The surface that the nanobody covered on ribonuclease Z from Avrilella dinanensis was largely helical and strongly acidic. Along the C-terminal stretch of the target sequence, aspartates and glutamates were interspersed with exposed hydrophobic side chains, and a loop offered further contacts to one side.

Target sequence, possibly one domain of the enzyme: MKVKEKGHTVIITQASEAVTDFLDKLTAEYAQFKDKNLIIDLSGENTSDVQLFDSLSEKHRNNKKSFVLVMNHADIDDLEDDIIIVPTLQEAHDVIEMEEIERDLGF

Starting nanobody: QVQLQESGGGLVQAGGSLRLSCAASGNVSSLSVMGWYRQAPGKEREFVAGIGGDGTKYADSVKGRFTISRDNAKNTVYLQMNSLKPEDTAVYYCAALSREDKRLYWGQGTQVTVSS

Computed backbone of the complex, before any changes:
Amino acid sequence: MKVKEKGHTVIITQASEAVTDFLDKLTAEYAQFKDKNLIIDLSGENTSDVQLFDSLSEKHRNNKKSFVLVMNHADIDDLEDDIIIVPTLQEAHDVIEMEEIERDLGF
Amino acid sequence: QVQLQESGGGLVQAGGSLRLSCAASGNVSSLSVMGWYRQAPGKEREFVAGIGGDGTKYADSVKGRFTISRDNAKNTVYLQMNSLKPEDTAVYYCAALSREDKRLYWGQGTQVTVSS
């Protein structure tokens, strides 16, 4: 698990570990990230693994912070989960910026 | 699904004005925030202006010169660009955040070129 902080956003990248080990570590260390916007970079994972993040994503969004997954080759239109998933890091940053604007405008 | 279509770009002299339009179609009731981004050659895409709910927001570089507005009957957002400068030269993209679809939609972009 690799961690990079950029302003009010933390980018957490899955390295060589299995997604379940990655999630276990992220969950154990979550307290240090709870007040930041989060980008979870899961390049190469399939959509069935996304549901593992539902509980953490809901918790983070309920704290009025952005939670965005990055997955290459994700078919975003066919997903039924509540998580925002984008294909690139740049799009994750763009979504977070728009969500911050949304929050600033009182949505 | 939401589709965004930009129009109104072109070539203008420095100090001039342009008005960009972004027409939204499809599931437009799901949109919470719409806005404009721009990308100059060789640079990253940057926020310009956003509109949603009862408010607007602007990048510092365009405050006082650009005005974002919307016509809800036409599902269209406008960007009035006044006092244009050569550094405003970019492709301008419309963006819309959908809470129901949980994604950010983009238009194809419209070129704005400001000559000195």
């Amino acid at each position: 698990m690799k961690v990079k902080e950029k302003g009010h956003t933390v980018i957490i990248t899955q390295a060589s570990e299995a997604v379940t080990d990655f999630l276990d570590k992220l969950t154990a260390e979550y307290a240090q990230f709870k007040d930041k916007n989060l980008i979870i970079d899961l390049s190469g994972e399939n959509t069935s693994d996304v549901q593992l993040f539902d509980s953490l994503s809901e918790k983070h969004r309920n704290n009025k912070k952005s939670f965005v997954l990055v997955m290459n080759h994700a078919d975003i239109d066919d997903l039924e989960d509540d998580i925002i998933i984008v294909p690139t890091l740049q799009e994750a940053h763009d979504v977070i910026e728009m969500e911050e604007i949304e929050r600033d405008l009182g949505f | 699904q939401v589709q965004l279509q930009e129009s109104g770009g072109g070539l203008v002299q420095a100090g001039g004005s342009l008005r960009l339009s972004c027409a939204a179609s499809g599931n437009v009731s799901s949109l919470s925030v719409m806005g404009w981004y721009r990308q100059a050659p060789g640079k990253e895409r940057e926020f310009v202006a956003g509109i949603g709910g009862d408010g607007t927001k602007y990048a510092d570089s365009v405050k006082g010169r650009f005005t974002i507005s919307r016509d809800n009957a036409k599902n269209t957002v406008y960007l009035q660009m006044n006092s244009l400068k050569p550094e405003d030269t970019a492709v301008y993209y419309c963006a819309a955040l959908s809470r129901e679809d949980k994604r950010l939609y983009w238009g194809q972009g419209t070129q704005v070129t400001v000559s000195s």

The structures were computed rather than measured, so every effect on binding described here is a prediction. Residues are numbered sequentially along each chain, not by an antibody scheme.

At the outset, binder residues V33, Y37, L97 and L104 surrounded target M98, while the binder's K57, R99 and K102 formed salt bridges with the acidic surface. At each step a script made one or two swaps in the incumbent, the best design so far.

## Step 1: L104K

The CDR3 swap L104K was strongly disfavored by the calculation. Leucine had rested against target D94, V95 and M98, whereas the lysine variant could not be placed reliably on the target. A charge was probably costly against valine and methionine, even with acids nearby, and L104 was retained.

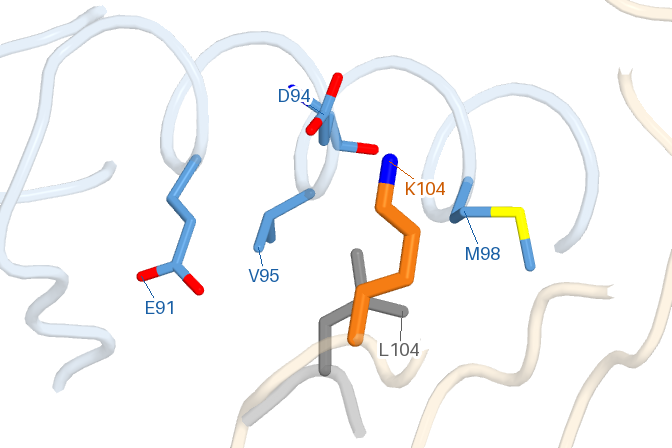
L104K beside target E91, D94, V95 and M98, with the old side chain in gray, the new one in orange and target residues in blue. Each close-up shows one of several predicted models, with close polar atoms joined by dashes; the text goes by what most predictions agree on, which may be fewer bonds.

## Step 2: K102R

K102R, also in CDR3, was predicted to be neutral. Lysine had formed a salt bridge with D82 in the target loop; arginine instead lay against target I84, near the like charge of target R61. Binder R99 gained contact with target F107, while binder K57 lost its bridge to target D104. Gains and losses may have balanced, and the incumbent stood.

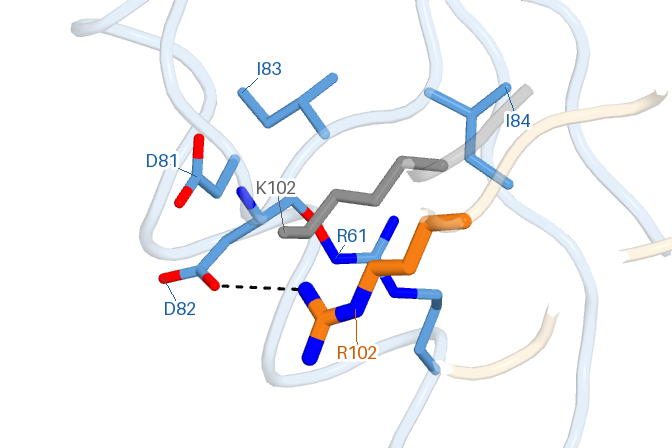
K102R with target R61 and loop residues D81 to I84.

## Step 3: L104Y

With L104Y, the nanobody was far less likely to bind, by the model. No dependable arrangement emerged to replace leucine's contacts with target D94, V95 and M98. Since tyrosine is uncharged, the site appeared sensitive to size or shape as well as charge. Leucine stayed.

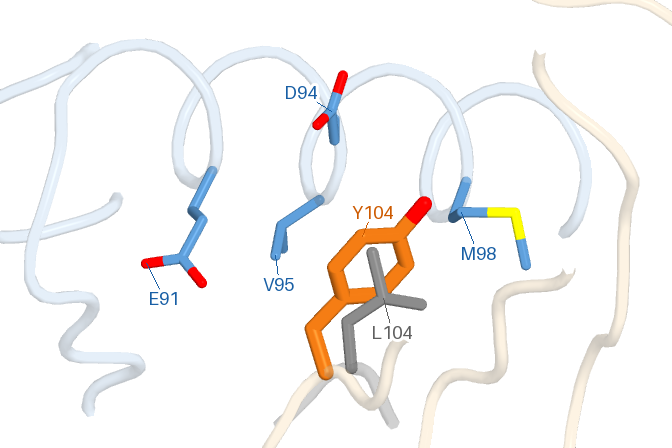
L104Y near target E91, D94, V95 and M98.

## Step 4: S32R and K57Q

Combining S32R in CDR1 with K57Q in CDR2 was predicted to be deleterious. Arginine exchanged serine's hydrogen bond to target E102 for a salt bridge and lost contact with target F107. Glutamine still touched target I101 but gave up the bridge to target D104. Either swap could have been responsible, and neither was kept.

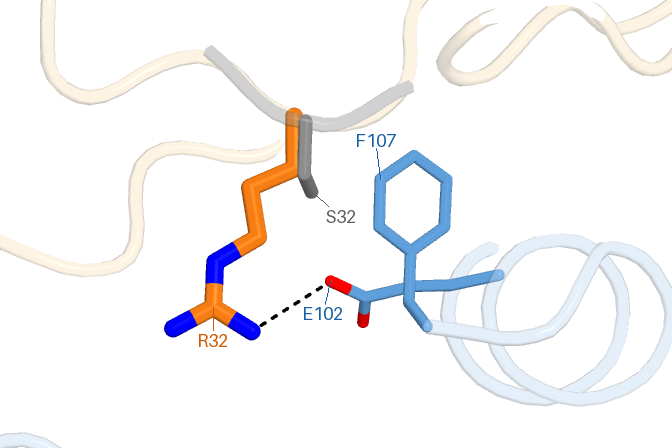
S32R beside target E102 and F107.

## Step 5: R103Y and L104M

The calculation disfavored the CDR3 pair R103Y and L104M. Neither side chain at position 103 engaged the target steadily, and methionine preserved leucine's packing partners. The visible loss was the hydrogen bond from binder Y37 to target E97, which could not be traced to either swap alone. Both were discarded.

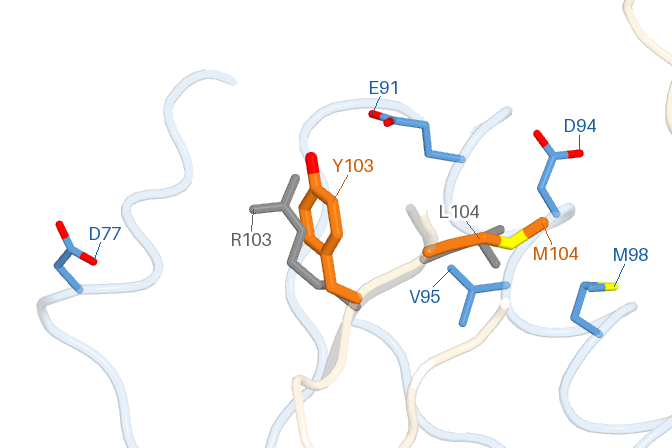
R103Y and L104M with target D77, E91, D94, V95 and M98.

## Step 6: L97I

L97I in CDR3 made binding less likely, by the model, and was dropped. Leucine had touched target M98, E99 and E102; isoleucine touched target V95 and M98. Elsewhere, binder V33 lost target E102, binder L104 lost target M98, and binder Y37 lost its hydrogen bond. Branching closer to the backbone may have disturbed the fit of these neighbors.

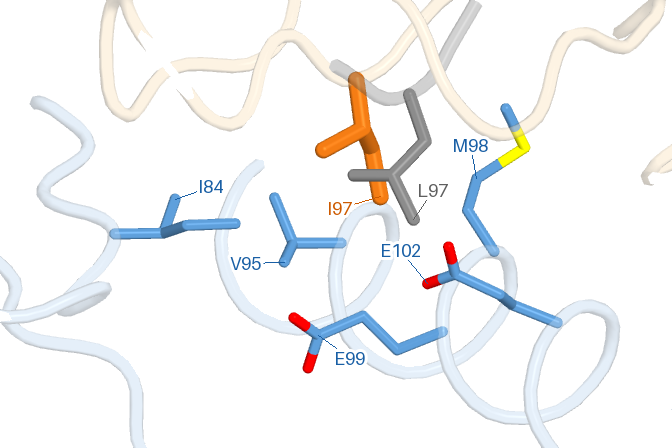
L97I among target I84, V95, M98, E99 and E102.

## Step 7: K57E and R103E

Two charge reversals, K57E and R103E, were together predicted to be neutral. Position 57 lost its contact with target I101 and its bridge to target D104, and the new glutamates sat near target D104 and D77, respectively. The contacts did not explain why these like charges were tolerated, although solvent can screen exposed charges. The incumbent was unchanged.

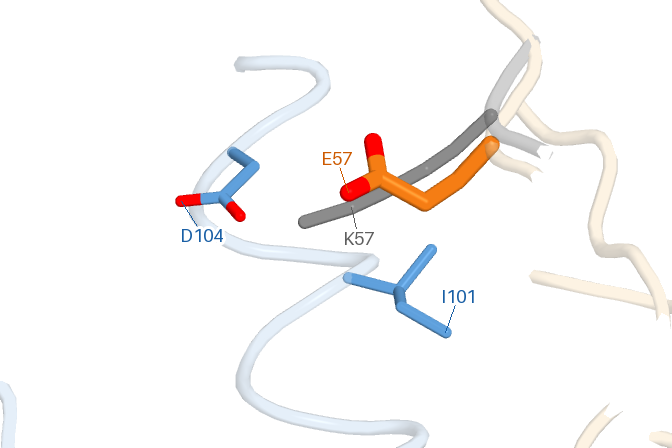
K57E beside target I101 and D104.

## Step 8: A95N

A95N, at the base of CDR3, was favored by the calculation and entered the incumbent. Alanine had only grazed target M98, whereas asparagine packed against it, and binder L97 gave up its own contact with that methionine. The somewhat larger side chain probably filled space that alanine had left open.

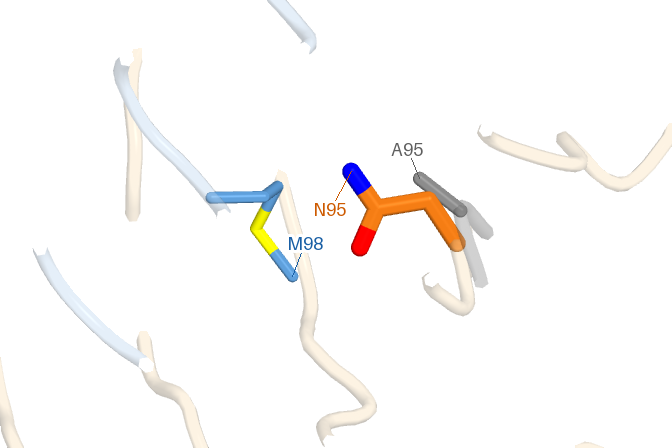
A95N next to target M98.

## Step 9: G52L

In CDR2, G52L was predicted to be beneficial. Glycine had scarcely reached target L105 and F107, but leucine lay against target E102 and L105. Added nonpolar packing near the helix end plausibly outweighed the lost contact between binder L97 and target E99. L52 was carried forward with N95.

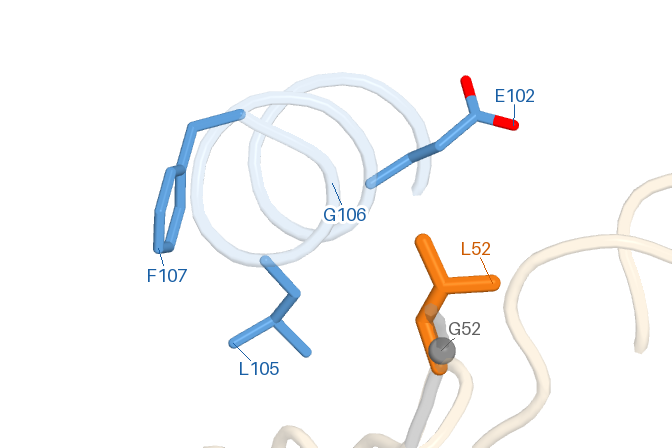
G52L with target E102, L105, G106 and F107.

## Step 10: I51L

The adjacent swap I51L left the nanobody about as likely to bind, by the model. Both isomers made only glancing contact with target L105, so the interface probably had little means of distinguishing them. I51 remained.

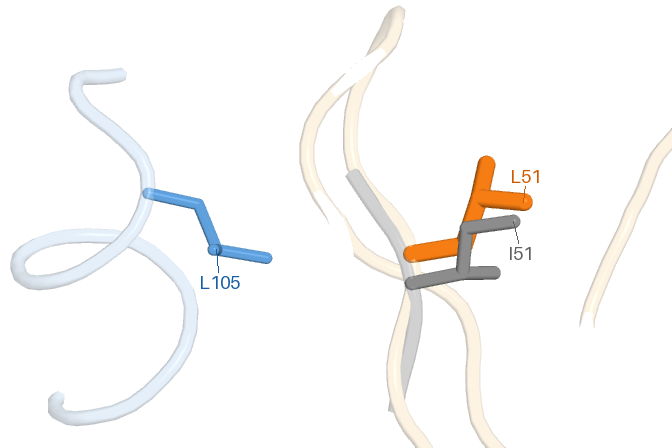
I51L near target L105.

## Step 11: G50H and L104F

G50H in CDR2, paired with L104F, was predicted to be strongly deleterious. Glycine had lain at the edge of target L105 and leucine against target D94, V95 and M98, but the variant yielded no trustworthy complex and was rejected. A poorly fitting ring at position 104 would agree with step 3, though histidine may also have contributed.

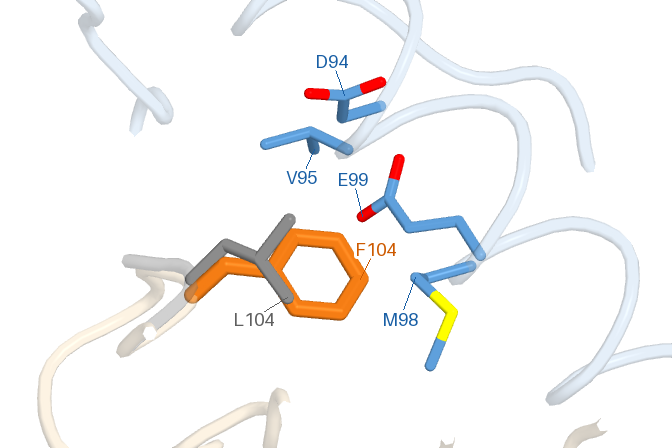
L104F, with the variant laid onto the earlier design's pose, beside target D94, V95, M98 and E99.

## Step 12: R99Q and R103K

The CDR3 swaps R99Q and R103K made the nanobody more likely to bind, by the model, and both joined the incumbent. Binder R99 had formed salt bridges with target E99 and E102; glutamine hydrogen-bonded to both and to target R61. Its amide can donate and accept hydrogen bonds, which may suit a site bordered by both charges.

Binder K103 formed a salt bridge with target D77, where arginine had had no steady partner. Binder L97 also regained target E99, and binder K102 reached target I84 while nearing target R61. The predicted gain could not be divided between the swaps.

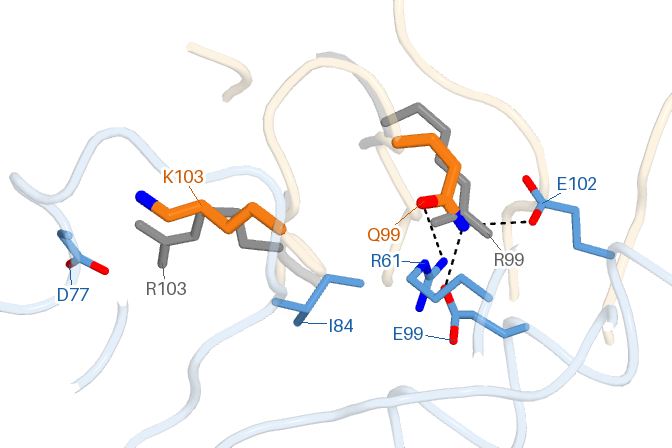
R99Q and R103K with target R61, D77, I84, E99 and E102.

## Step 13: L52F and K102R

L52F with K102R was disfavored by the calculation and set aside. Phenylalanine kept leucine's partners and added target G106. Arginine stayed on target I84 but traded packing against target D82 for a hydrogen bond to its backbone. Binder Q99 lost its hydrogen bonds to target R61 and E99, a possible source of the penalty. K102R had been neutral before Q99 was present, so that result did not isolate L52F as the cause.

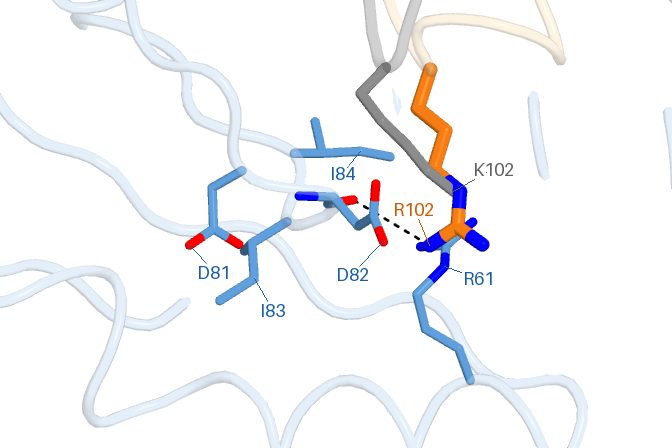
K102R beside target R61, D81, D82, I83 and I84.

## Step 14: K102N

Made alone, K102N was predicted to be deleterious. Asparagine kept contact with target I84 and replaced lysine's packing on target D82 with a backbone hydrogen bond. Binder Q99 again lost its bonds to target R61 and E99, suggesting that lysine helped to position this part of CDR3. K102 was retained.

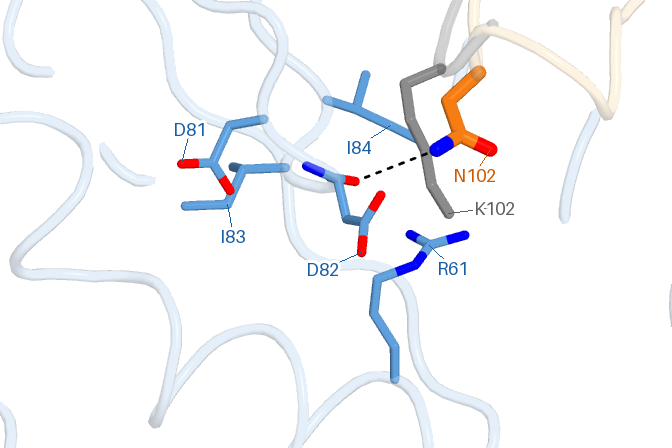
K102N with target R61 and loop residues D81 to I84.

## Step 15: S32G and G35W

The calculation strongly disfavored the CDR1 pair S32G and G35W. Removing serine eliminated its hydrogen bond to target E102, while tryptophan pressed on target M98, which glycine had hardly reached. New contacts appeared with target D77, I84 and F107, but binder L104 lost target D94 and V95, and binder V33 lost target I101. The indole may have wedged the surfaces apart, though its effect was not isolated. Neither swap was adopted.

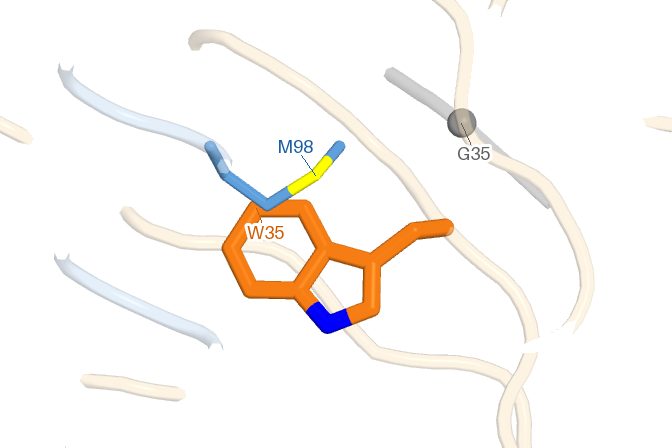
G35W next to target M98.

## Step 16: S32P and L52I

With S32P and L52I, binding was less likely, by the model, and the incumbent held. Proline lost serine's hydrogen bond and only brushed target E102. Isoleucine kept leucine's partners and added target F107, while contact with target M98 passed from binder L104 to binder L97. Every variant lacking S32 had lost ground, but each carried a second swap, so the value of serine remained an inference.

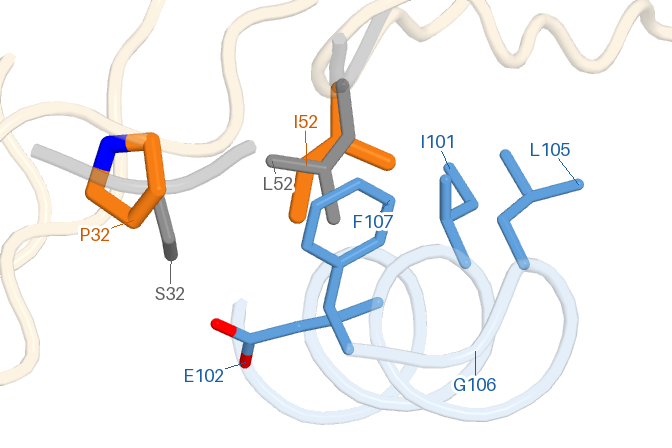
S32P and L52I with target I101, E102, L105, G106 and F107.

## What the predictions favored

The best design combined G52L, A95N, R99Q and R103K. By the model, it had a confident interface and was far more likely to bind than the starting nanobody.

Final nanobody: QVQLQESGGGLVQAGGSLRLSCAASGNVSSLSVMGWYRQAPGKEREFVAGILGDGTKYADSVKGRFTISRDNAKNTVYLQMNSLKPEDTAVYYCNALSQEDKKLYWGQGTQVTVSS

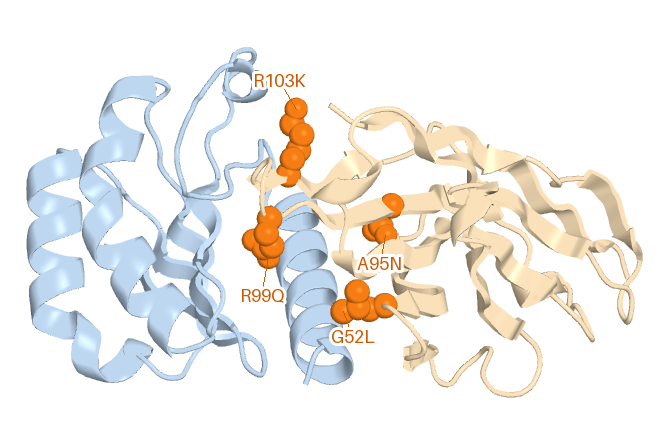
The final complex, with the target in pale blue, the binder in pale orange and side chains that differ from the start as orange spheres.

The predictions favored close packing along the target's hydrophobic V95, M98, I101 and L105. Binder V33, Y37 and F47 covered the middle of this strip, with asparagine preferred over alanine at 95 and leucines at 52 and 104 covering its ends. Leucine was also preferred to isoleucine at binder position 97.

Around that strip, the calculation appeared to reward well-placed polar groups more than positive charge alone. The favored binder offered S32 to target E102, Q99 to target R61, E99 and E102, K102 to the target loop and K103 to target D77, whereas the salt bridge from binder K57 seemed dispensable. The predictions argued most strongly against lysine or an aromatic ring at binder position 104. They also disfavored asparagine at 102 and, with less certainty because the swaps were paired, a bulky residue at 35 or the removal of serine at 32.